Mutating an antibody Fv against bacterial ribosomal protein uL22

The target is bacterial large ribosomal subunit protein uL22: MEVKAVAKYIRVSPLKVKKVTDLIQGKPAGEAVEILNFTRKGTVVEVTKVLKSALANAKNNFGLNLDRLYIKKALVGKGPTLKRMKPRARGRADVKRRRSSHITIILEEFENGTKG

The starting Fv, numbered sequentially along each chain: VH: QVQLQQSGPRLVRPSQTLSLTCAISGDSISKSQFYWSWIRQSPSRGLEWLGRTLVIWVVVNYYAVSVKSRITVNPDTSRNQFTLQLNSVTPEDTALYYCARMEAASEYSVVIVYWGQGTLVTVSS VL: QSALTQPASVSGSPGQSITISCTGTSSDVRRYDYISWYQQHPDKAPKVLLYDVSKRPSGVSSRFSGSKSGNTASLTISGLQAEDQADYHCSSFPIGSPGVFGGGTKLTVL

Co-folded model of the target and the binder:
């Protein structure tokens, strides 16, 4: 039983998000919540929101509580990258890159006999 | 100043449920930086961490493998307390039981700083 | 869940240095800095001495120091004093994982 949540177009670079999702990949959902709660990286808020959504989907759609679930996959996709041209004097232009990310969390139920 | 006040029966018969309560004063159980734990101590087994609860936007509980089939830790935010329930007790569950507050020591680990007064629970017929 | 192994007892004379060992798994000791140490006098709750292997909380004497090598963490008490006579417990309480105490070590002074 898999349950997922996706957040698209998050205005944070994929590399920064991946540093957070790597911390929870494969973990029981309860451990993932604890890890994110004590992680002092700015992108943790966005990953936590997706985890909250995935847990709500699991509970609402399948009646599955936190202790029955683990993070099967915590995926980061590259979103659009905006290249902005800032005019400068004498015709010179700066290029600014504004990266974005897609965050996917897939939860899976533990097999019978495992307590999370 | 944080204080942890324990209450509950001191004698429990085998096969029954051991139930203890830890009342918290000077702090709130729902703060995101603290775990609330039960620990026990006996001459034969030393200190044993039994379980902890973290009360944030969700309640997260964690239990020691040795007891996880029998233990429940329940926070009660309205009464600012948390309870231990240990089912199907045997004389080997006889111990001095402590509740405690655990704090993040670093990004890596937690430490136990505040302890209740202790409750000696005897399991015998 | 892992176990942490401590010697049952150690002894030393006033003024000496003594070391208490705590041996565990690679994940509890070698790979990560999870080991903490607690001092417990008779009829009292334990008190934290060290965390993250070697870090000392405010108010704890610099006579208490910690280190690790391989899968063994060590608590060293220098300048041993009579009031150091107590039980000493190591522990591993990682964030996001279950925790464990070692079996405890009784320190006798004299």
């Amino acid at each position: 039983m898999e349950v997922k949540a996706v957040a698209k177009y998050i205005r944070v670079s994929p590399l920064k998000v991946k540093k957070v999702t790597d911390l929870i990949q494969g973990k029981p959902a309860g451990e993932a919540v604890e890890i994110l709660n004590f992680t002092r990286k700015g992108t943790v808020v966005e990953v936590t929101k997706v985890l909250k959504s995935a847990l709500a989907n699991a509970k609402n759609n399948f009646g599955l509580n936190l202790d029955r679930l683990y993070i099967k996959k915590a995926l980061v996709g590259k979103g659009p990258t905006l290249k902005r041209m800032k005019p400068r004097a004498r015709g010179r232009a700066d290029v600014k890159r504004r990266r974005s990310s897609h965050i996917t969390i897939i939860l899976e139920e533990f097999e019978n006999g495992t307590k999370g | 100043q944080v204080q942890l006040q324990q209450s509950g029966p001191r004698l429990v018969r085998p096969s029954q449920t051991l139930s203890l309560t830890c009342a918290i004063s000077g702090d709130s159980i729902s703060k995101s930086q603290f775990y609330w734990s039960w620990i026990r101590q006996s001459p034969s087994r030393g200190l044993e961490w039994l379980g902890r609860t973290l009360v944030i936007w969700v309640v997260v509980n964690y239990y020691a493998v040795s007891v996880k089939s029998r233990i429940t830790v329940n926070p009660d935010t309205s009464r600012n307390q948390f309870t231990l329930q240990l089912n199907s007790v045997t004389p080997e569950d006889t111990a001095l039981y402590y509740c405690a507050r655990m704090e993040a020591a670093s990004e890596y680990s937690v430490v136990i700083v505040y302890w209740g007064q202790g409750t000696l629970v005897t399991v015998s017929s | 869940q892992s176990a942490l192994t401590q010697p049952a007892s150690v002894s030393g004379s006033p003024g000496q240095s003594i070391t208490i060992s705590c041996t565990g798994t690679s994940s509890d000791v070698r790979r990560y800095d999870y080991i903490s140490w607690y001092q417990q006098h008779p009829d009292k709750a334990p008190k934290v001495l060290l965390y993250d292997v070697s870090k000392r909380p405010s108010g704890v004497s610099s006579r208490f120091s910690g280190s690790k090598s391989g899968n063994t963490a060590s608590l060293t008490i220098s300048g041993l004093q009579a009031e150091d006579q107590a039980d000493y417990h190591c522990s591993s309480f990682p964030i996001g994982s279950p925790g464990v105490f070692g079996g405890g070590t009784k320190l006798t002074v004299l």

All structures and mutation effects here come from computational prediction, not measurement.

1. The first round tries VH K31N, at a CDR-H1 lysine with no steady hold on the target. Once it is made, the predicted interaction is stronger than in the starting design. The asparagine makes no steady contact either, so contacts don't explain the gain. K31N joins the baseline.

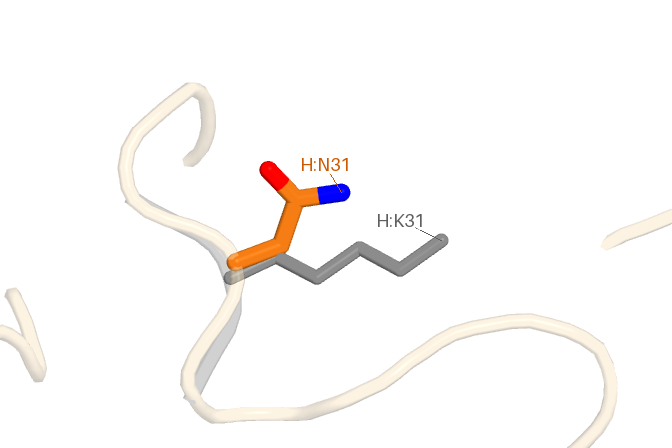
VH K31N, with no target residue near enough to draw; close-ups show old side chains in gray, new ones in orange and target residues in blue. Dashes in these pictures mark polar contacts in a single prediction; the text follows the consensus of the predictions, so the two can differ.

2. VH W57F changes a CDR-H2 tryptophan lying against target V33, T48, K52 and L55. This form is predicted to perform worse than the baseline. Phenylalanine loses T48 but keeps the others, while VH I56 gains target V33. The smaller ring probably covers this patch less fully, at least with these neighbors.

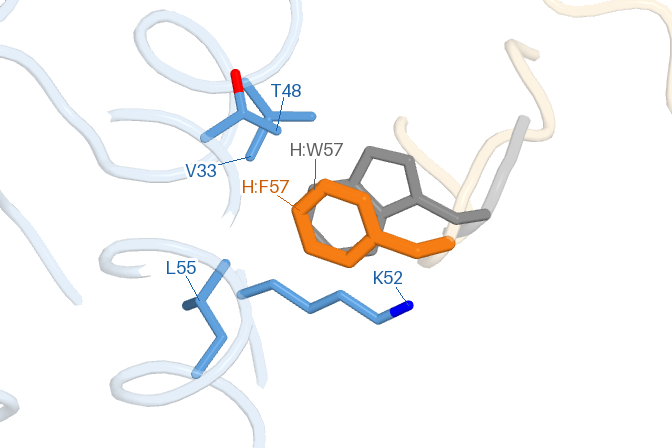
VH W57F beside target V33, T48, K52 and L55.

3. VH V60Y replaces a CDR-H2 valine nestled among target G30, V33, E34 and L66. Predicted affinity is sharply down. Tyrosine loses V33, and VH I56, W57 and V58 lose target N37, T48 and V33 respectively. The bulky ring seems to push the loop out of place.

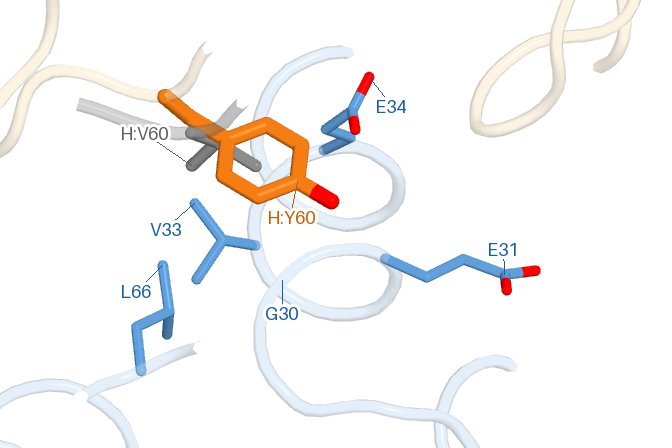
VH V60Y among target G30, E31, V33, E34 and L66.

4. VH W57Y returns to the tryptophan on target V33, T48, K52 and L55. Modelled binding deteriorates greatly. Tyrosine touches target L55 and L66 and hydrogen-bonds to the A56 backbone. VH R52 loses its salt bridge to target E34, and VH V58 and V60 leave target V33. The hydroxyl may favor a shifted pose that new contacts, such as VH Y62 with target E34, cannot make up for.

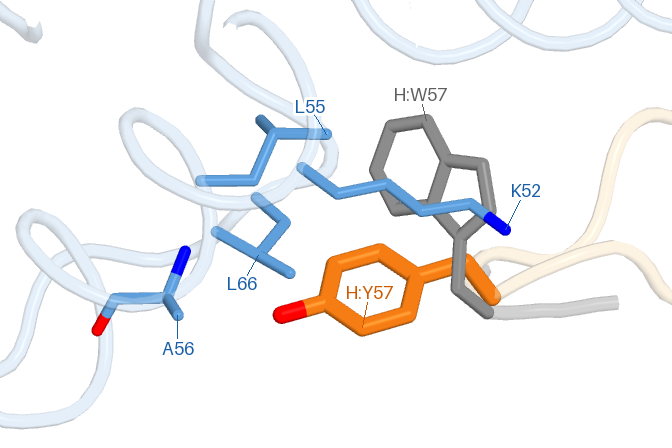
VH W57Y with target K52, L55, A56 and L66, the old binder overlaid on the new pose.

5. This round combines VH S32T, Q33N, W57E and V60L. S32 has a backbone hydrogen bond with target N37, Q33 grazes target F38, and W57 and V60 flank target V33. With these mutations, the predicted interaction is badly undermined. VH T32 keeps its bond, N33 bonds to target R40, and L60 loses target G30 and L66. VH E57 trades its packing for a salt bridge with target K52, plausibly a poor exchange, though no mutation is isolated.

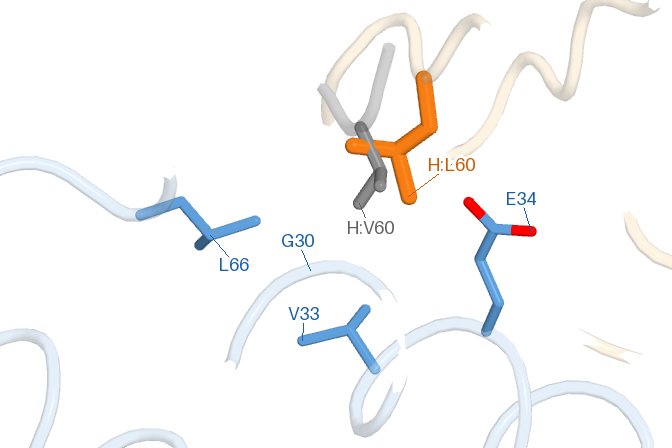
VH V60L against target G30, V33, E34 and L66.

6. VH Q33M, L54H and V58L come with VL G96Y. Beforehand, VH Q33 grazes target F38, L54 touches target E34, N37 and F38, and V58 touches target V33, while VL G96 bonds through its backbone to target E34. This form is predicted to fare far worse. VH M33 has no steady contact, L58 keeps its partner and H54 bonds to target E34. VL Y96 presses against target E31, E34 and I35. VH Y35 loses target E34 and VH S32 loses target N37, suggesting that the mutations together disturb the helix's hydrogen bonds to CDR-H1.

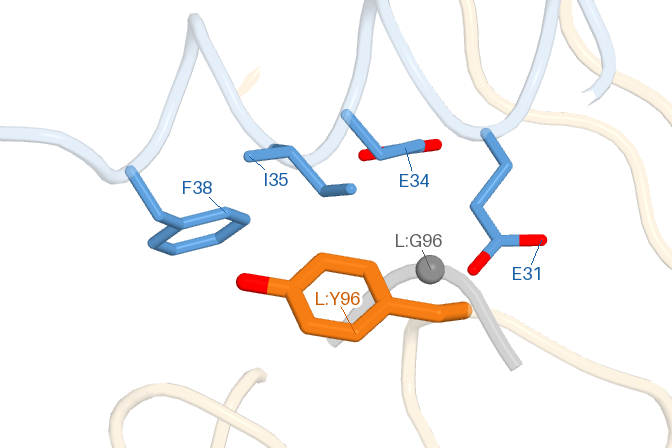
VL G96Y beside target E31, E34, I35 and F38.

7. VH Q33N alone shortens the CDR-H1 glutamine that brushes target F38. Predicted affinity is about flat, and the baseline keeps glutamine. Asparagine's contact is just as marginal, so this mutation by itself is unlikely to explain round 5.

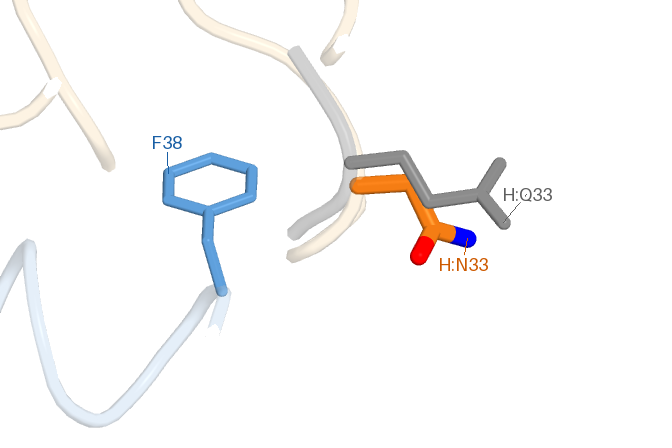
VH Q33N near target F38.

8. Next are VH I56V, W57F and A104L with VL P57I. VH I56 touches target N37, W57 covers the target V33 patch, and A104 in CDR-H3 meets target F38; VL P57 has no steady contact. Modelled binding improves, and all four enter the baseline. VH V56 touches target V33 and N37, F57 keeps all the tryptophan's partners, and L104 stays on target F38. VH S32 adds a hydrogen bond to target N37, and VL I57 stays out of contact. Since W57F alone hurts, its companions presumably compensate, perhaps by reseating CDR-H2 or covering target F38 better.

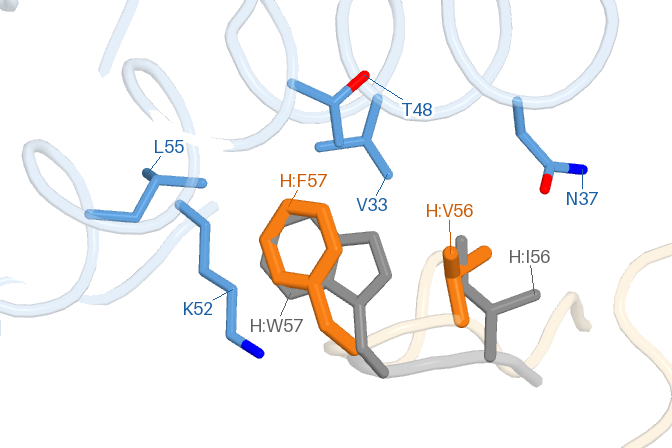
VH W57F and I56V with target V33, N37, T48, K52 and L55.

9. VH L54Y changes the CDR-H2 leucine resting on target E34 and F38. Once it is made, the predicted interaction is greatly weakened. The complex has no reliable pose, so new contacts can't be read. Tyrosine may be too bulky for this spot.

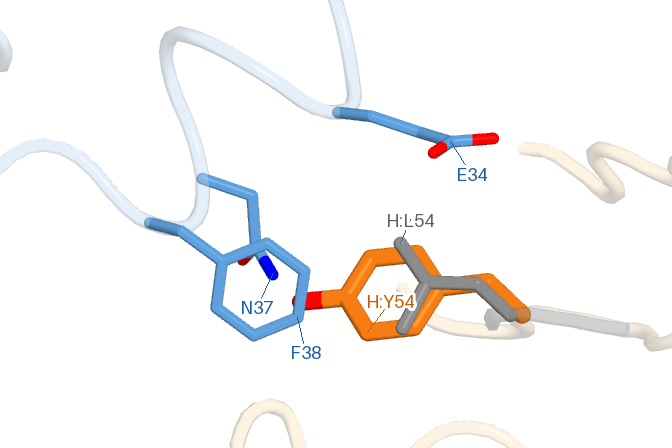
VH L54Y overlaid on the earlier pose, with target E34, N37 and F38.

10. VH R52F and L54P are paired with VL I95V and G96R. All four original residues contact target E34, VH R52 through a salt bridge, and VH L54 and VL I95 also touch target F38. This form is predicted to perform far below the baseline. No dependable placement emerges. Losing the charge pair, straining CDR-H2 with proline and crowding CDR-L3 are all possible causes.

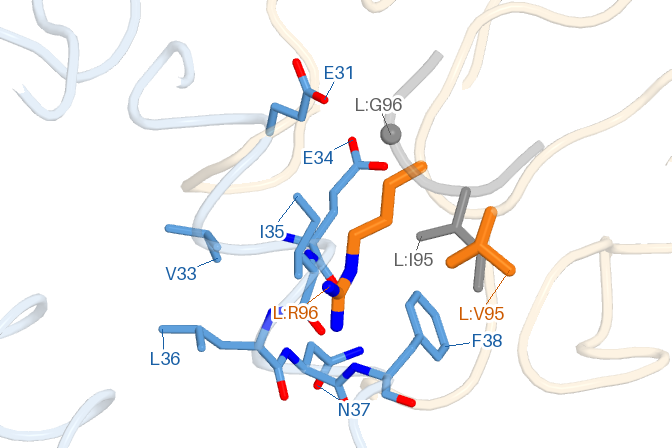
VL I95V and G96R overlaid on the earlier pose, with target E31, E34, I35, F38 and neighbors.

11. VL G96N alone replaces the CDR-L3 glycine whose backbone bonds to target E34. Predicted affinity drops steeply, and the pose becomes uncertain. The loop probably needs glycine's small size or backbone freedom, which would also fit the tyrosine and arginine variants.

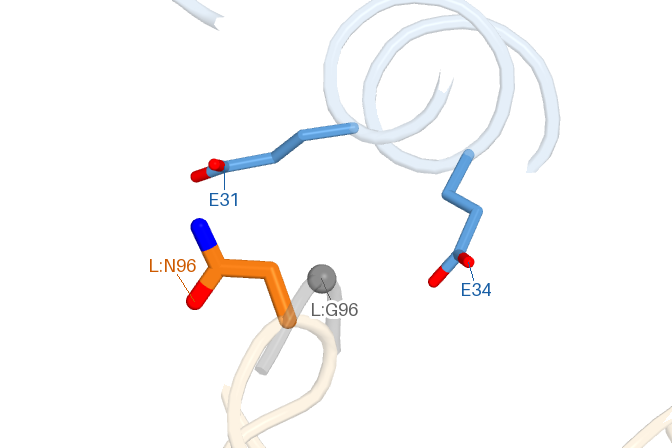
VL G96N overlaid on the earlier pose, with target E31 and E34.

12. VH R52H, F57D and V60N accompany VL G96N. VH R52 and VL G96 hold target E34, while VH F57 and V60 cover the surface around target V33. Modelled binding deteriorates severely, leaving no trustworthy contacts. G96N could suffice, though polar side chains on a largely nonpolar patch are unlikely to help.

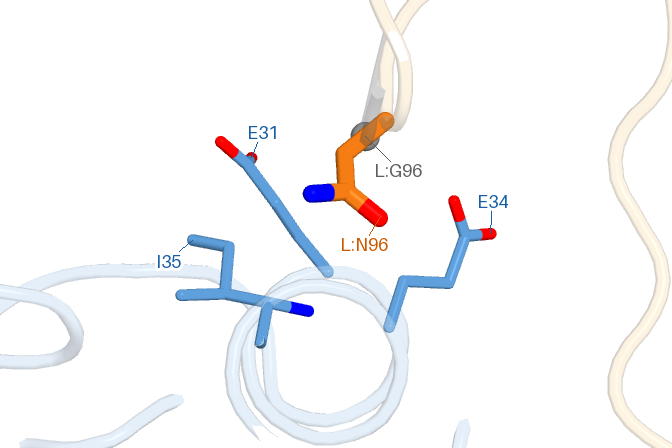
VL G96N in the combined variant, overlaid on the earlier pose with target E31, E34 and I35.

13. VL Y32L changes a CDR-L1 tyrosine without a steady target contact. The predicted interaction is roughly preserved, and the baseline is unchanged. Leucine makes no steady contact either. VL I95 and G96 lose target E34 at no evident cost, hinting that glycine's fit matters more than its hydrogen bond.

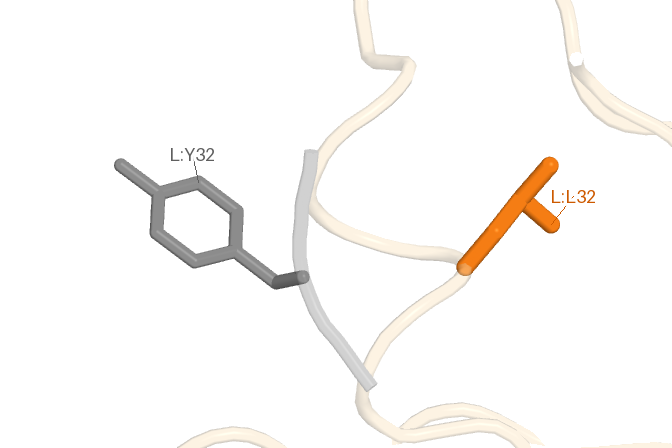
VL Y32L, the old binder overlaid on the new pose, with no target residue near enough to draw.

14. VH L54Y and F57L come with VL I95R and G96P. VH F57 sits on the target V33 patch, and the others gather around target E34 and F38. This form is predicted to do far worse, with no credible pose. L54Y is damaging alone, so the other mutations can't be judged separately.

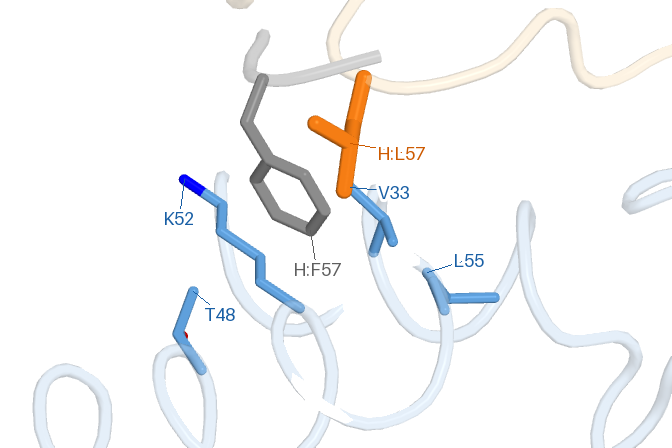
VH F57L with target V33, T48, K52 and L55.

15. VH V110I enlarges a CDR-H3 valine that has no steady target contact. Predicted affinity is up, and the mutation joins the baseline. Isoleucine also stays off the target, but VH Y62 gains a hydrogen bond to target E34 as VH V60 loses its contact there. The benefit is presumably indirect, perhaps through packing within the Fv.

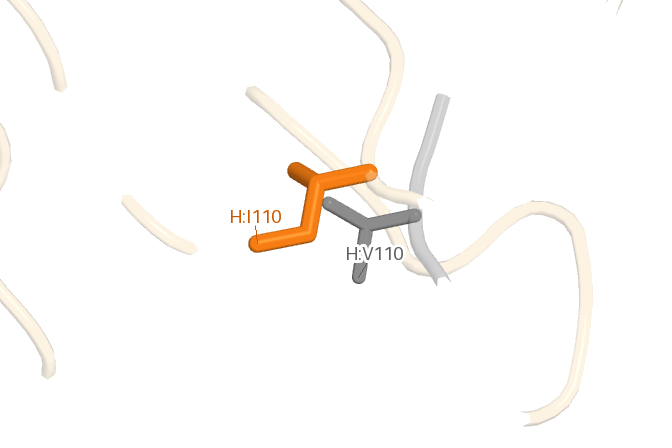
VH V110I, with no target residue near enough to draw.

16. VH Q33E puts a negative charge where glutamine skims target F38. Modelled binding remains comparable, so glutamine stays. Glutamate's contact is equally faint, consistent with a tolerant position at the rim.

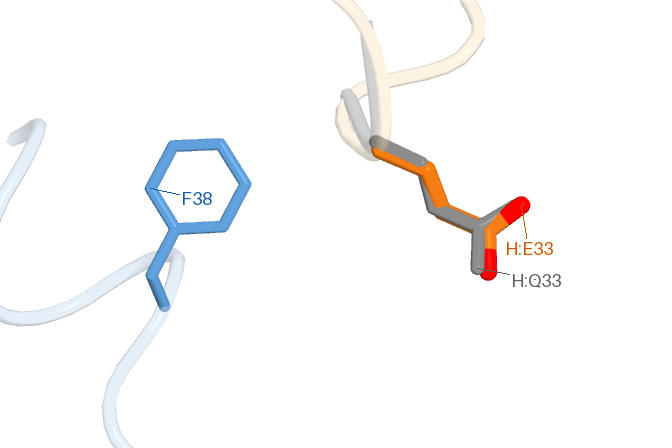
VH Q33E near target F38.

17. VH S32V, F57V and V60L are combined with VL G96L. VH S32 bonds to target N37, F57 covers target V33, T48, K52 and L55, and V60 touches target G30 and V33; VL G96 bonds to target E34. With these mutations, the predicted interaction is much weaker, and the placement is unreliable. A lost hydroxyl, a lost ring and a replaced glycine could each contribute.

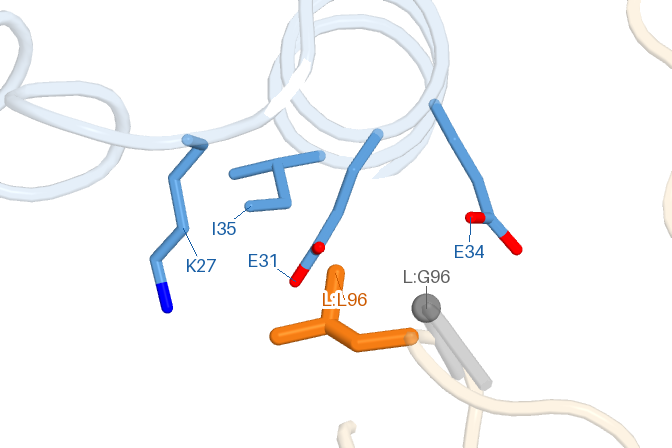
VL G96L overlaid on the earlier pose, with target K27, E31, E34 and I35.

The best design carries VH K31N, I56V, W57F, A104L and V110I plus VL P57I. It has a confidently modelled interface and is predicted to bind far better than the start: VH: QVQLQQSGPRLVRPSQTLSLTCAISGDSISNSQFYWSWIRQSPSRGLEWLGRTLVVFVVVNYYAVSVKSRITVNPDTSRNQFTLQLNSVTPEDTALYYCARMELASEYSIVIVYWGQGTLVTVSS VL: QSALTQPASVSGSPGQSITISCTGTSSDVRRYDYISWYQQHPDKAPKVLLYDVSKRISGVSSRFSGSKSGNTASLTISGLQAEDQADYHCSSFPIGSPGVFGGGTKLTVL

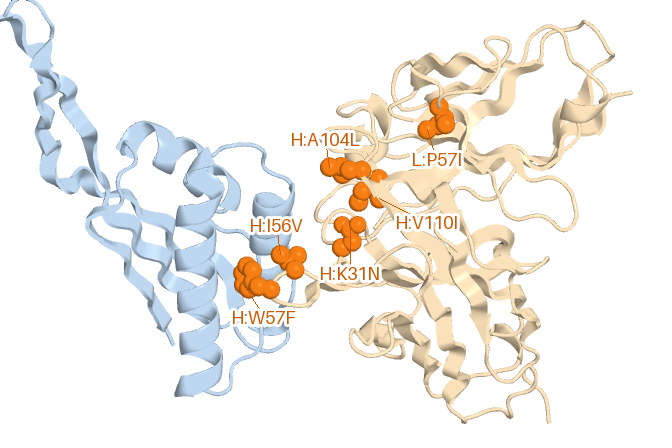
The final complex, with the target pale blue, the binder pale orange and side chains that differ from the start as orange spheres.

The predictions favor nonpolar cover on two patches of the target's helices. Around target V33, that means an aromatic VH 57 reaching target T48, K52 and L55, with compact valines at VH 56, 58 and 60. Phenylalanine succeeds at VH 57 only alongside the other round 8 mutations. Target F38 is covered by VH Y35, L54 and L104 and VL I95.

The favored design also gives polar partners to target E34 (VH R52, Y35 and Y62, plus the VL G96 backbone) and target N37 (VH S32). VH 33 tolerates similar polar residues, and noncontacting positions such as VH 31 and 110 can bring gains. The predictions argue against tyrosine at VH 54, 57 or 60 and against replacing glycine at VL 96. Acidic or aliphatic residues at VH 57 also look unfavorable, though they appear only in combinations.